# Designing a minibinder against methionine–tRNA ligase

One leucine, on a strand of the target, lies within reach of four side chains of the starting binder. The target is methionine–tRNA ligase, possibly just one domain of it, from Candidatus Kaiserbacteria bacterium RIFCSPLOWO2_01_FULL_51_21. Every structure and outcome here reflects a computed view of the interface, not an experiment.

Target sequence: MEQEKKDLITLEDFKKVDLRIGTIRTAELVPNTDKLLRLLVDLGEEEPRQIIAGIAPFIPDPATLVGTQCVFVANMAPRELRGLVSSGMLLAARTKDGVFAFLRPTAELPVGTRLT

Starting binder, 89 residues: GYSVRELLEALAEEDKEYGKEKIVAEFIALIKEILERLAKKYGSEGVEISEEEILKAVRKYAKEKGKWSRILSQQMLLIMKRAERRRAQ

Modelled complex:
Amino acid sequence: MEQEKKDLITLEDFKKVDLRIGTIRTAELVPNTDKLLRLLVDLGEEEPRQIIAGIAPFIPDPATLVGTQCVFVANMAPRELRGLVSSGMLLAARTKDGVFAFLRPTAELPVGTRLT
Amino acid sequence: GYSVRELLEALAEEDKEYGKEKIVAEFIALIKEILERLAKKYGSEGVEISEEEILKAVRKYAKEKGKWSRILSQQMLLIMKRAERRRAQ
Repeated sequence: MEQEKKDLITLEDFKKVDLRIGTIRTAELVPNTDKLLRLLVDLGEEEPRQIIAGIAPFIPDPATLVGTQCVFVANMAPRELRGLVSSGMLLAARTKDGVFAFLRPTAELPVGTRLT
Repeated sequence: GYSVRELLEALAEEDKEYGKEKIVAEFIALIKEILERLAKKYGSEGVEISEEEILKAVRKYAKEKGKWSRILSQQMLLIMKRAERRRAQ
């Protein structure tokens, strides 16, 4: 039996999530993990964000991420992961067939552009 | 507040658990330098320093050393939380 997990939300509920276009400025494997990348992400703020993402198995060479624009949740509460603080969340999709992908703008946007 | 001794003990525990990781080791070294500066200003032991004063020292250090102030502050807050957990032991 498939479990239905998500209630309907209002537009006001959705607006609570701060979604932004960010540019990955650095990406590196967290040593001695097989799953975690440490990203420094430019969200158009005065300083980049440190974001820890469990995507390393899908990204054989983290350097390929540098300079790419992706979608981030900018108002996640900070979390501790393996001694590092993560202050955001990278959005990505994985199909049941095993395809993994990021969400990217169709055209380059100013860093920190908020999604509506 | 926190004494420098208390924060150094928490930092040593963090080092034992995660300090073999290059990224974490770099943060540990930066935090240790900040705590050494706080010890020179307030004493090594017995003086409690407010979170606000500790984070002010972090921001000053980050600006001087060309480090990211927000990231380093969040890593210092992690050490403060560890110190609080140690108090419960």

That leucine is the target's Leu84. Each round mutates the binder and compares the variant with the baseline, meaning the best design so far.

## Round 1

Problem: How would you describe the predicted impact of E21N on binding?

Solution: Positive, most likely, so E21N joins the baseline. In a binder loop, Glu21 touches the target's Pro31 and hydrogen-bonds to its Asn32. The shorter, neutral Asn21 keeps only the Pro31 contact, so the contacts do not explain the gain.

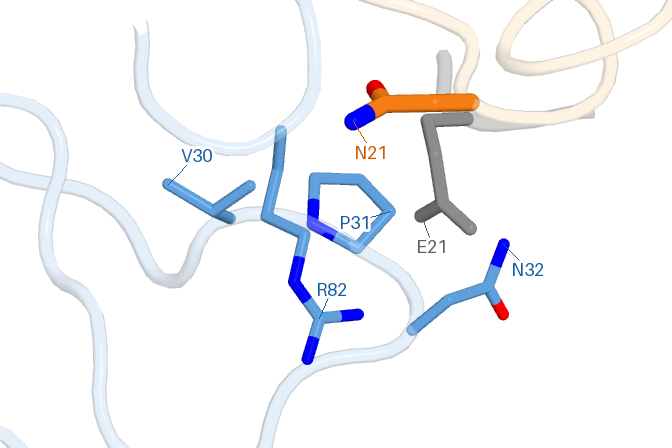
E21N near the target's Pro31 and Asn32, with the old side chain gray, the new one orange and target residues blue. Dashes in these pictures mark polar contacts in a single prediction; some don't hold up in repeat predictions, and the text doesn't count them.

## Round 2

Problem: Would you expect I23R to destabilise the complex?

Solution: Yes, it is predicted to be greatly destabilised, and the baseline stands. Ile23, on helix 2, nestles against the target's Glu28, Pro31, Arg38 and Leu84. With arginine, the binder cannot be placed reliably. A positive charge probably fits poorly between hydrophobic residues and another arginine.

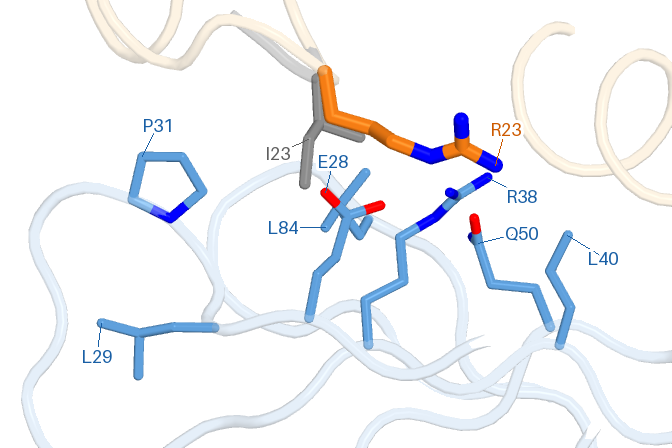
I23R overlaid on the baseline pose, with the target's Glu28, Pro31, Arg38 and Leu84.

## Round 3

Problem: Would the I23F variant be predicted to bind more weakly than the baseline, or more strongly?

Solution: More strongly, most likely, and I23F is carried forward. Phe23 meets the same four target residues, and its broad ring may cover them more fully. The binder's Lys22 gains a salt bridge to the target's Glu28, and its Phe27 reaches the target's Gln50, although its Gln75 leaves Leu84.

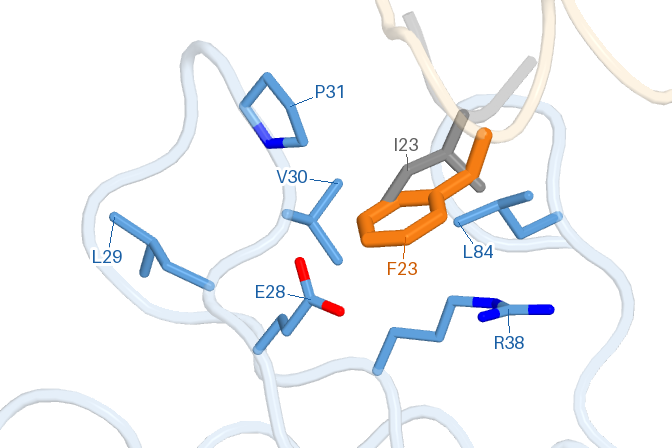
I23F among the target's Glu28, Pro31, Arg38 and Leu84.

## Round 4

Problem: True or false: K22R, V24I and L78F together weaken predicted binding.

Solution: True, by a wide margin, so none is kept. The binder docks differently. On helix 2, Arg22 loses the bridge to the target's Glu28, and Ile24 trades the target's Gly83 and Leu84 for Thr26. On helix 4, Phe78 leaves the target's Glu80 and Val85 for the patch Phe23 fills in the baseline. The ring may compete for that patch, but no mutation is isolated.

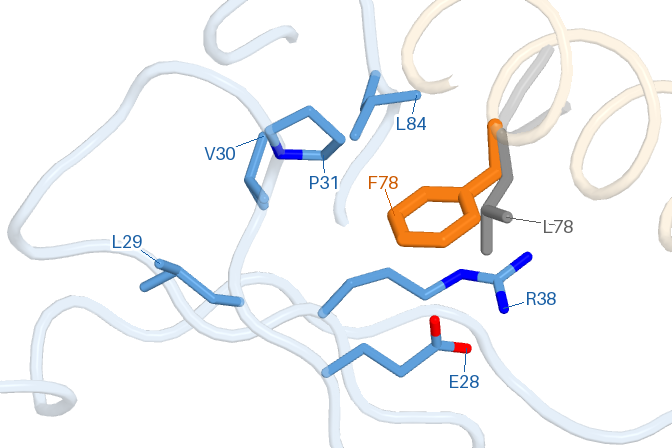
L78F by the target's Glu28, Pro31, Arg38 and Leu84, with the old binder laid onto the new pose.

## Round 5

Problem: Is the variant with N21D, S69E and R70K predicted to bind less well than the baseline?

Solution: Yes, less well, and it is set aside. Asp21 touches the target's Pro31. On helix 4, Glu69 and Lys70 keep their backbone hydrogen bonds to the target's Glu47, but Lys70 lacks arginine's salt bridge to Glu45 and contact with Arg49. That loss may matter, as may the two added acids.

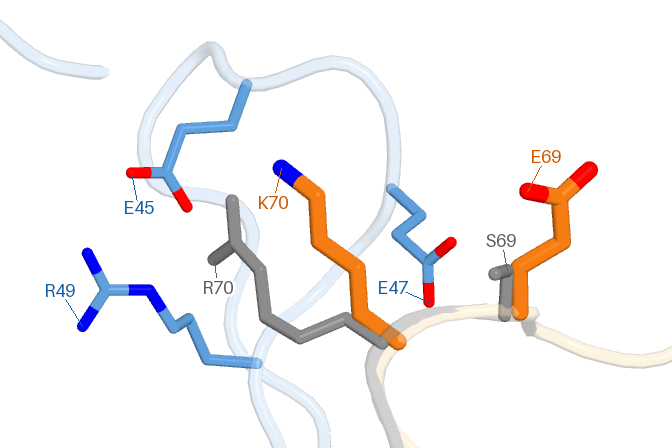
R70K and S69E beside the target's Glu45, Glu47 and Arg49.

## Round 6

Problem: What is the predicted impact of Y18K, K22R and S69D together?

Solution: Negative, most likely, leaving the baseline unchanged. On helix 1, Lys18 keeps tyrosine's contacts with the target's Arg82 and Gly83 and adds a salt bridge to Glu80. Arg22 still pairs with the target's Glu28, while Asp69 puts negative charge beside its Glu47. That repulsion or the lost ring could outweigh the new bridge.

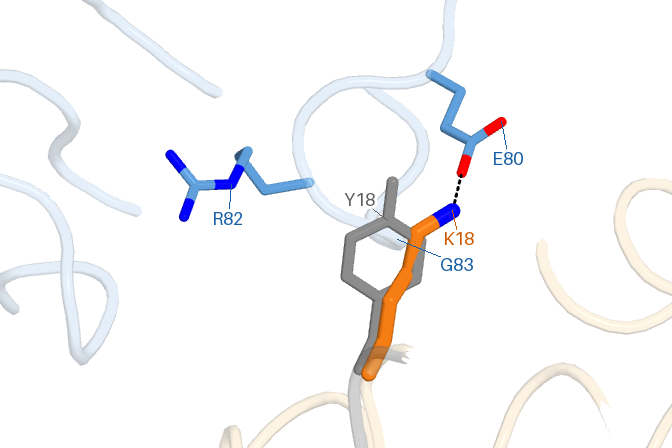
Y18K near the target's Glu80, Arg82 and Gly83.

## Round 7

Problem: Would you expect W68E to destabilise the complex?

Solution: Yes, severely, by the prediction, so Trp68 stays. From a binder loop, its ring rests on the target's Glu47 and Pro48. Glutamate yields no dependable binding position, plausibly because it removes that flat surface and brings an acid to an acidic loop.

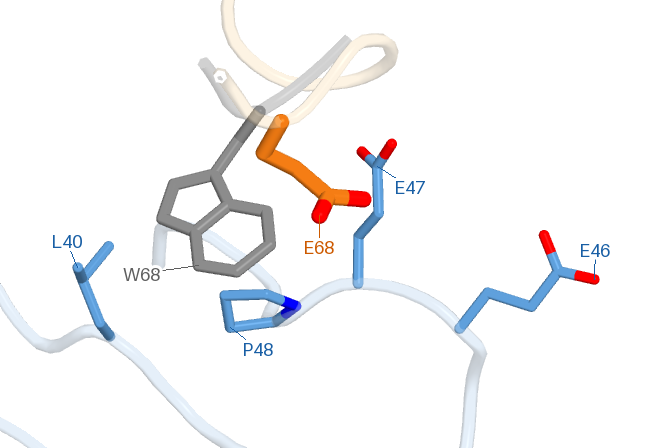
W68E overlaid on the baseline pose, with the target's Glu46, Glu47 and Pro48.

## Round 8

Problem: With E14Q, F23E and F27Y, is predicted binding weaker or stronger than the baseline's?

Solution: Much weaker, most likely, and all three are dropped. On helix 1, Gln14 replaces repulsion from the target's Glu80 with a hydrogen bond. Glu23 pairs with the target's Arg38 but crowds its Glu28 and abandons Pro31 and Leu84. On helix 2, Tyr27 shifts from the target's Gln50 and Leu84 to Gly83. The binder's Lys22 and Trp68 also lose their partners. New polar bonds apparently cannot repay the lost packing.

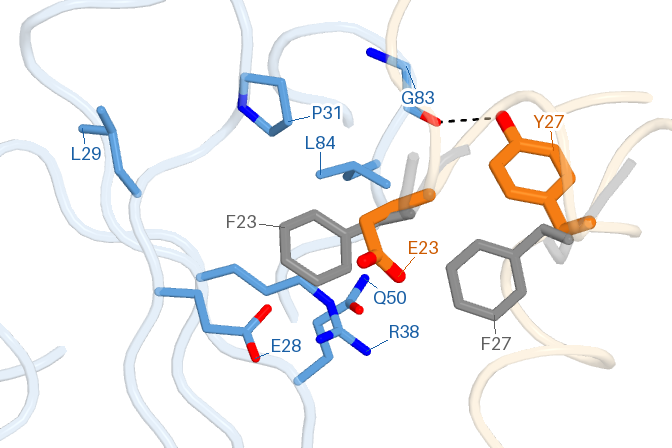
F23E and F27Y with the target's Glu28, Arg38, Gly83 and Leu84.

## Round 9

Problem: True or false: Q74G weakens predicted binding.

Solution: False; predicted binding hardly shifts, and the baseline retains Gln74. This helix 4 residue leans on the target's Val85 and hydrogen-bonds to its Ser87. Glycine merely grazes Val85, which suggests those contacts contribute little.

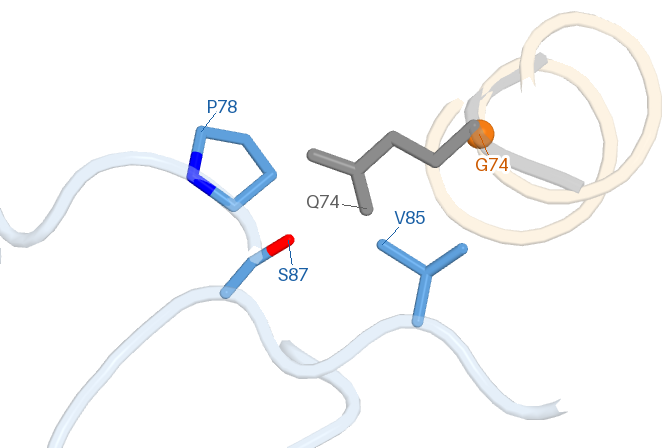
Q74G beside the target's Val85 and Ser87.

## Round 10

Problem: Is the Q75N variant predicted to bind less well than the baseline?

Solution: Yes, far less well, so Gln75 remains. From helix 4, it hydrogen-bonds to the target's Gln50 and to the backbone of Gly83 and Val85. Asparagine, one carbon shorter, makes none of these bonds, presumably for lack of reach. The binder's Phe27 also loses its hold on the target's Gln50 and Leu84.

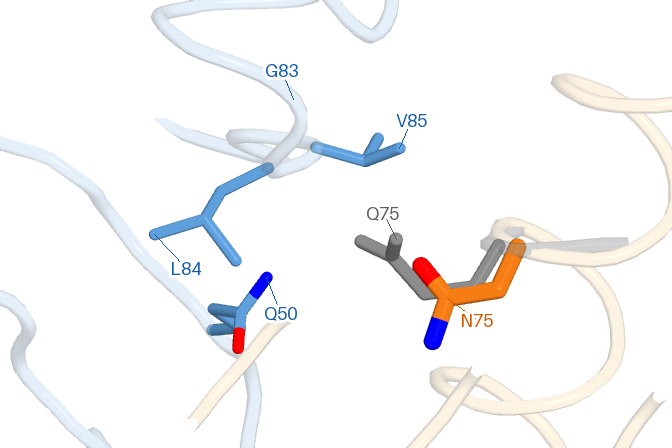
Q75N with the target's Gln50, Gly83 and Val85.

## Round 11

Problem: How would you describe the predicted impact of R70L?

Solution: Strongly negative, most likely, and it is discarded. Arg70 bridges to the target's Glu45 and lies along its Arg49 despite their shared charge. With leucine, the binder's placement becomes uncertain. Lysine also misses this bridge in round 5, so arginine's reach and charge may both count.

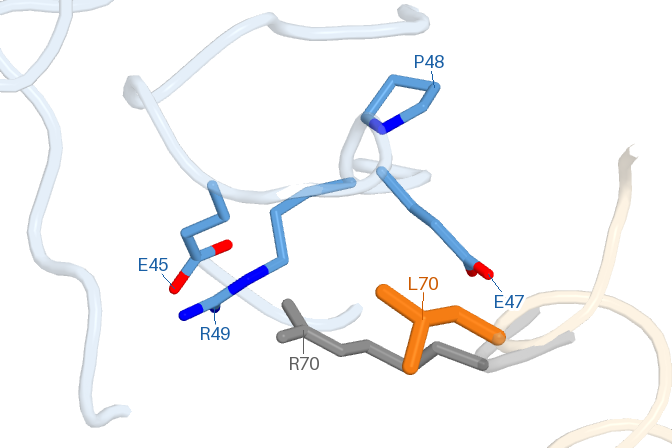
R70L overlaid on the baseline pose, with the target's Glu45, Glu47 and Arg49.

## Round 12

Problem: Would you expect F27D to destabilise the complex?

Solution: Yes, the modelled complex is less stable, so Phe27 is kept. Its ring covers the target's Gln50 and Leu84, whereas the small, charged Asp27 makes no lasting contact. The binder's Gln75 also loses its hydrogen bonds to the target's Gln50 and Val85, suggesting that the ring helps position it.

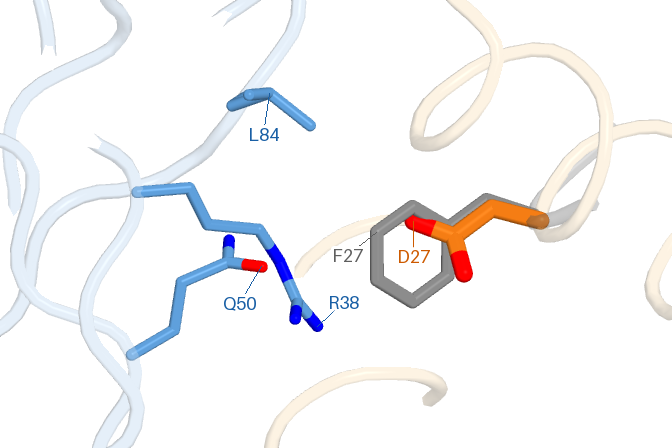
F27D near the target's Arg38, Gln50 and Leu84.

## Round 13

Problem: Would the F23K variant be predicted to bind more weakly than the baseline, or more strongly?

Solution: Far more weakly, most likely, and the baseline holds. Lysine replaces the ring lying on the target's Glu28, Pro31, Arg38 and Leu84, and no trustworthy arrangement emerges. Together with rounds 2 and 8, this suggests the patch prefers a hydrophobic side chain to either charge.

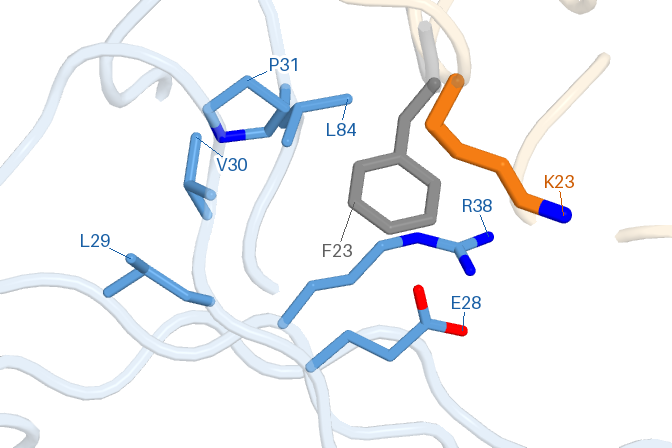
F23K overlaid on the baseline pose, with the target's Glu28, Pro31, Arg38 and Leu84.

## Round 14

Problem: True or false: K20E, F27Y and I71R together weaken predicted binding.

Solution: True, and greatly, so none is adopted. Loop residue 20 only brushes the target's Asn32 either way. Tyr27 stays on the target's Leu84 and hydrogen-bonds to Gln50. On helix 4, Arg71 keeps isoleucine's Gln50 contact and reaches the target's Leu40, but approaches its positive Arg38. The binder's Trp68 and Ser69 lose their grip on the target's Glu47 loop. Repulsion is a possible, untested cause.

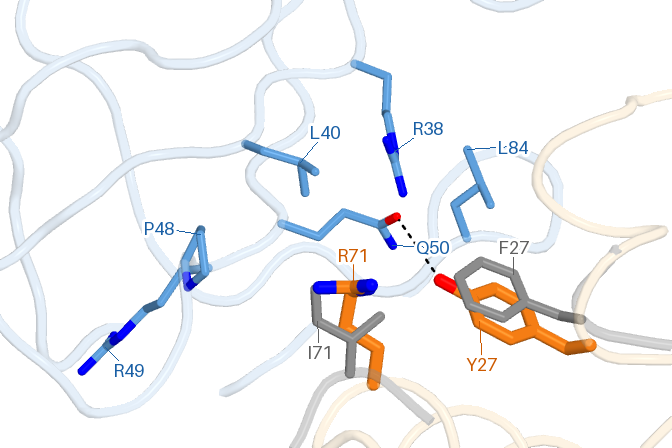
I71R and F27Y with the target's Arg38, Leu40, Gln50 and Leu84.

## Round 15

Problem: Is the variant with E14F, K40E and W68Y predicted to bind less well than the baseline?

Solution: No, it is predicted to bind better and becomes the baseline. Phe14 removes an acid near the target's Glu80 and settles on its Gly83. Tyr68 preserves the aromatic contact with the target's Glu47 and Pro48. Residue 40, on helix 2, has no consistent target contact before or after. Relieved repulsion may help, but the credit cannot be divided.

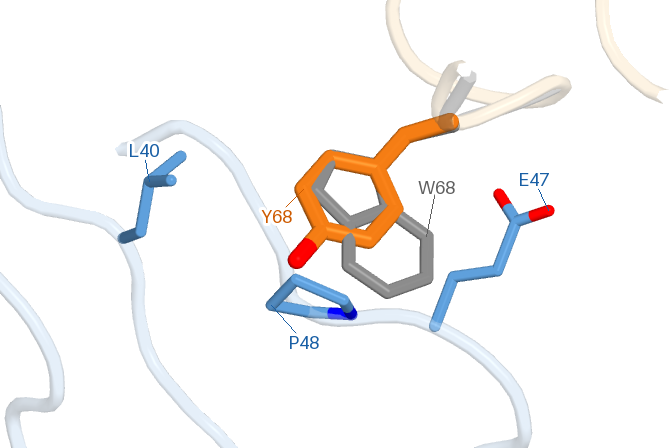
W68Y beside the target's Leu40, Glu47 and Pro48.

## Round 16

Problem: What is the predicted impact of K22W?

Solution: Strongly negative, most likely, so Lys22 stays. Tryptophan rests on the target's Pro31 but gives up the salt bridge to its Glu28. The extra bulk seems a poor substitute for that charge pair.

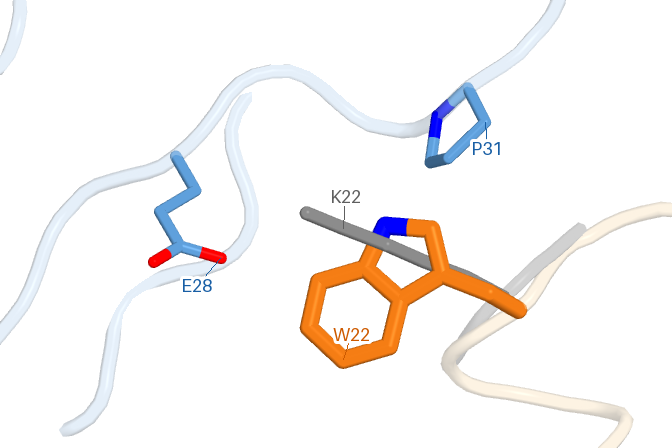
K22W near the target's Glu28 and Pro31.

## The resulting design

The best design is the round 15 variant, carrying E14F, E21N, I23F, K40E and W68Y. Its interface is modelled with confidence, and its predicted binding is far better than the starting binder's.

Final sequence: GYSVRELLEALAEFDKEYGKNKFVAEFIALIKEILERLAEKYGSEGVEISEEEILKAVRKYAKEKGKYSRILSQQMLLIMKRAERRRAQ

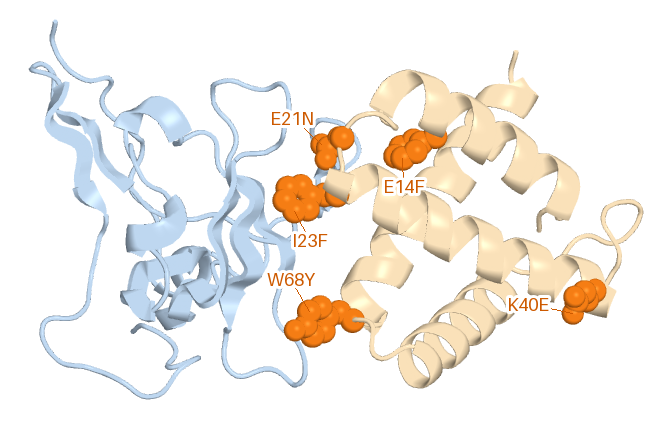
The final complex, with the target pale blue, the binder pale orange and side chains that differ from the start as orange spheres.

## What this target wants

The predictions favor a hydrophobic center around the target's Leu84, with phenylalanine at binder positions 23 and 27. Around it they favor precise polar contacts: the binder's Gln75 reaching the target's Gln50 and backbone, Arg70 paired with the target's Glu45, and Lys22 with its Glu28. An aromatic ring at binder position 68 suits the target's Glu47 and Pro48, while the binder's Gln74 appears dispensable.

They disfavor charge at binder position 23, acids at 27 or 68, a shorter side chain at 75, leucine at 70 and tryptophan at 22. More tentatively, since the evidence comes from combined mutations, they favor keeping acids away from binder positions 14 and 69 and arginine away from 71.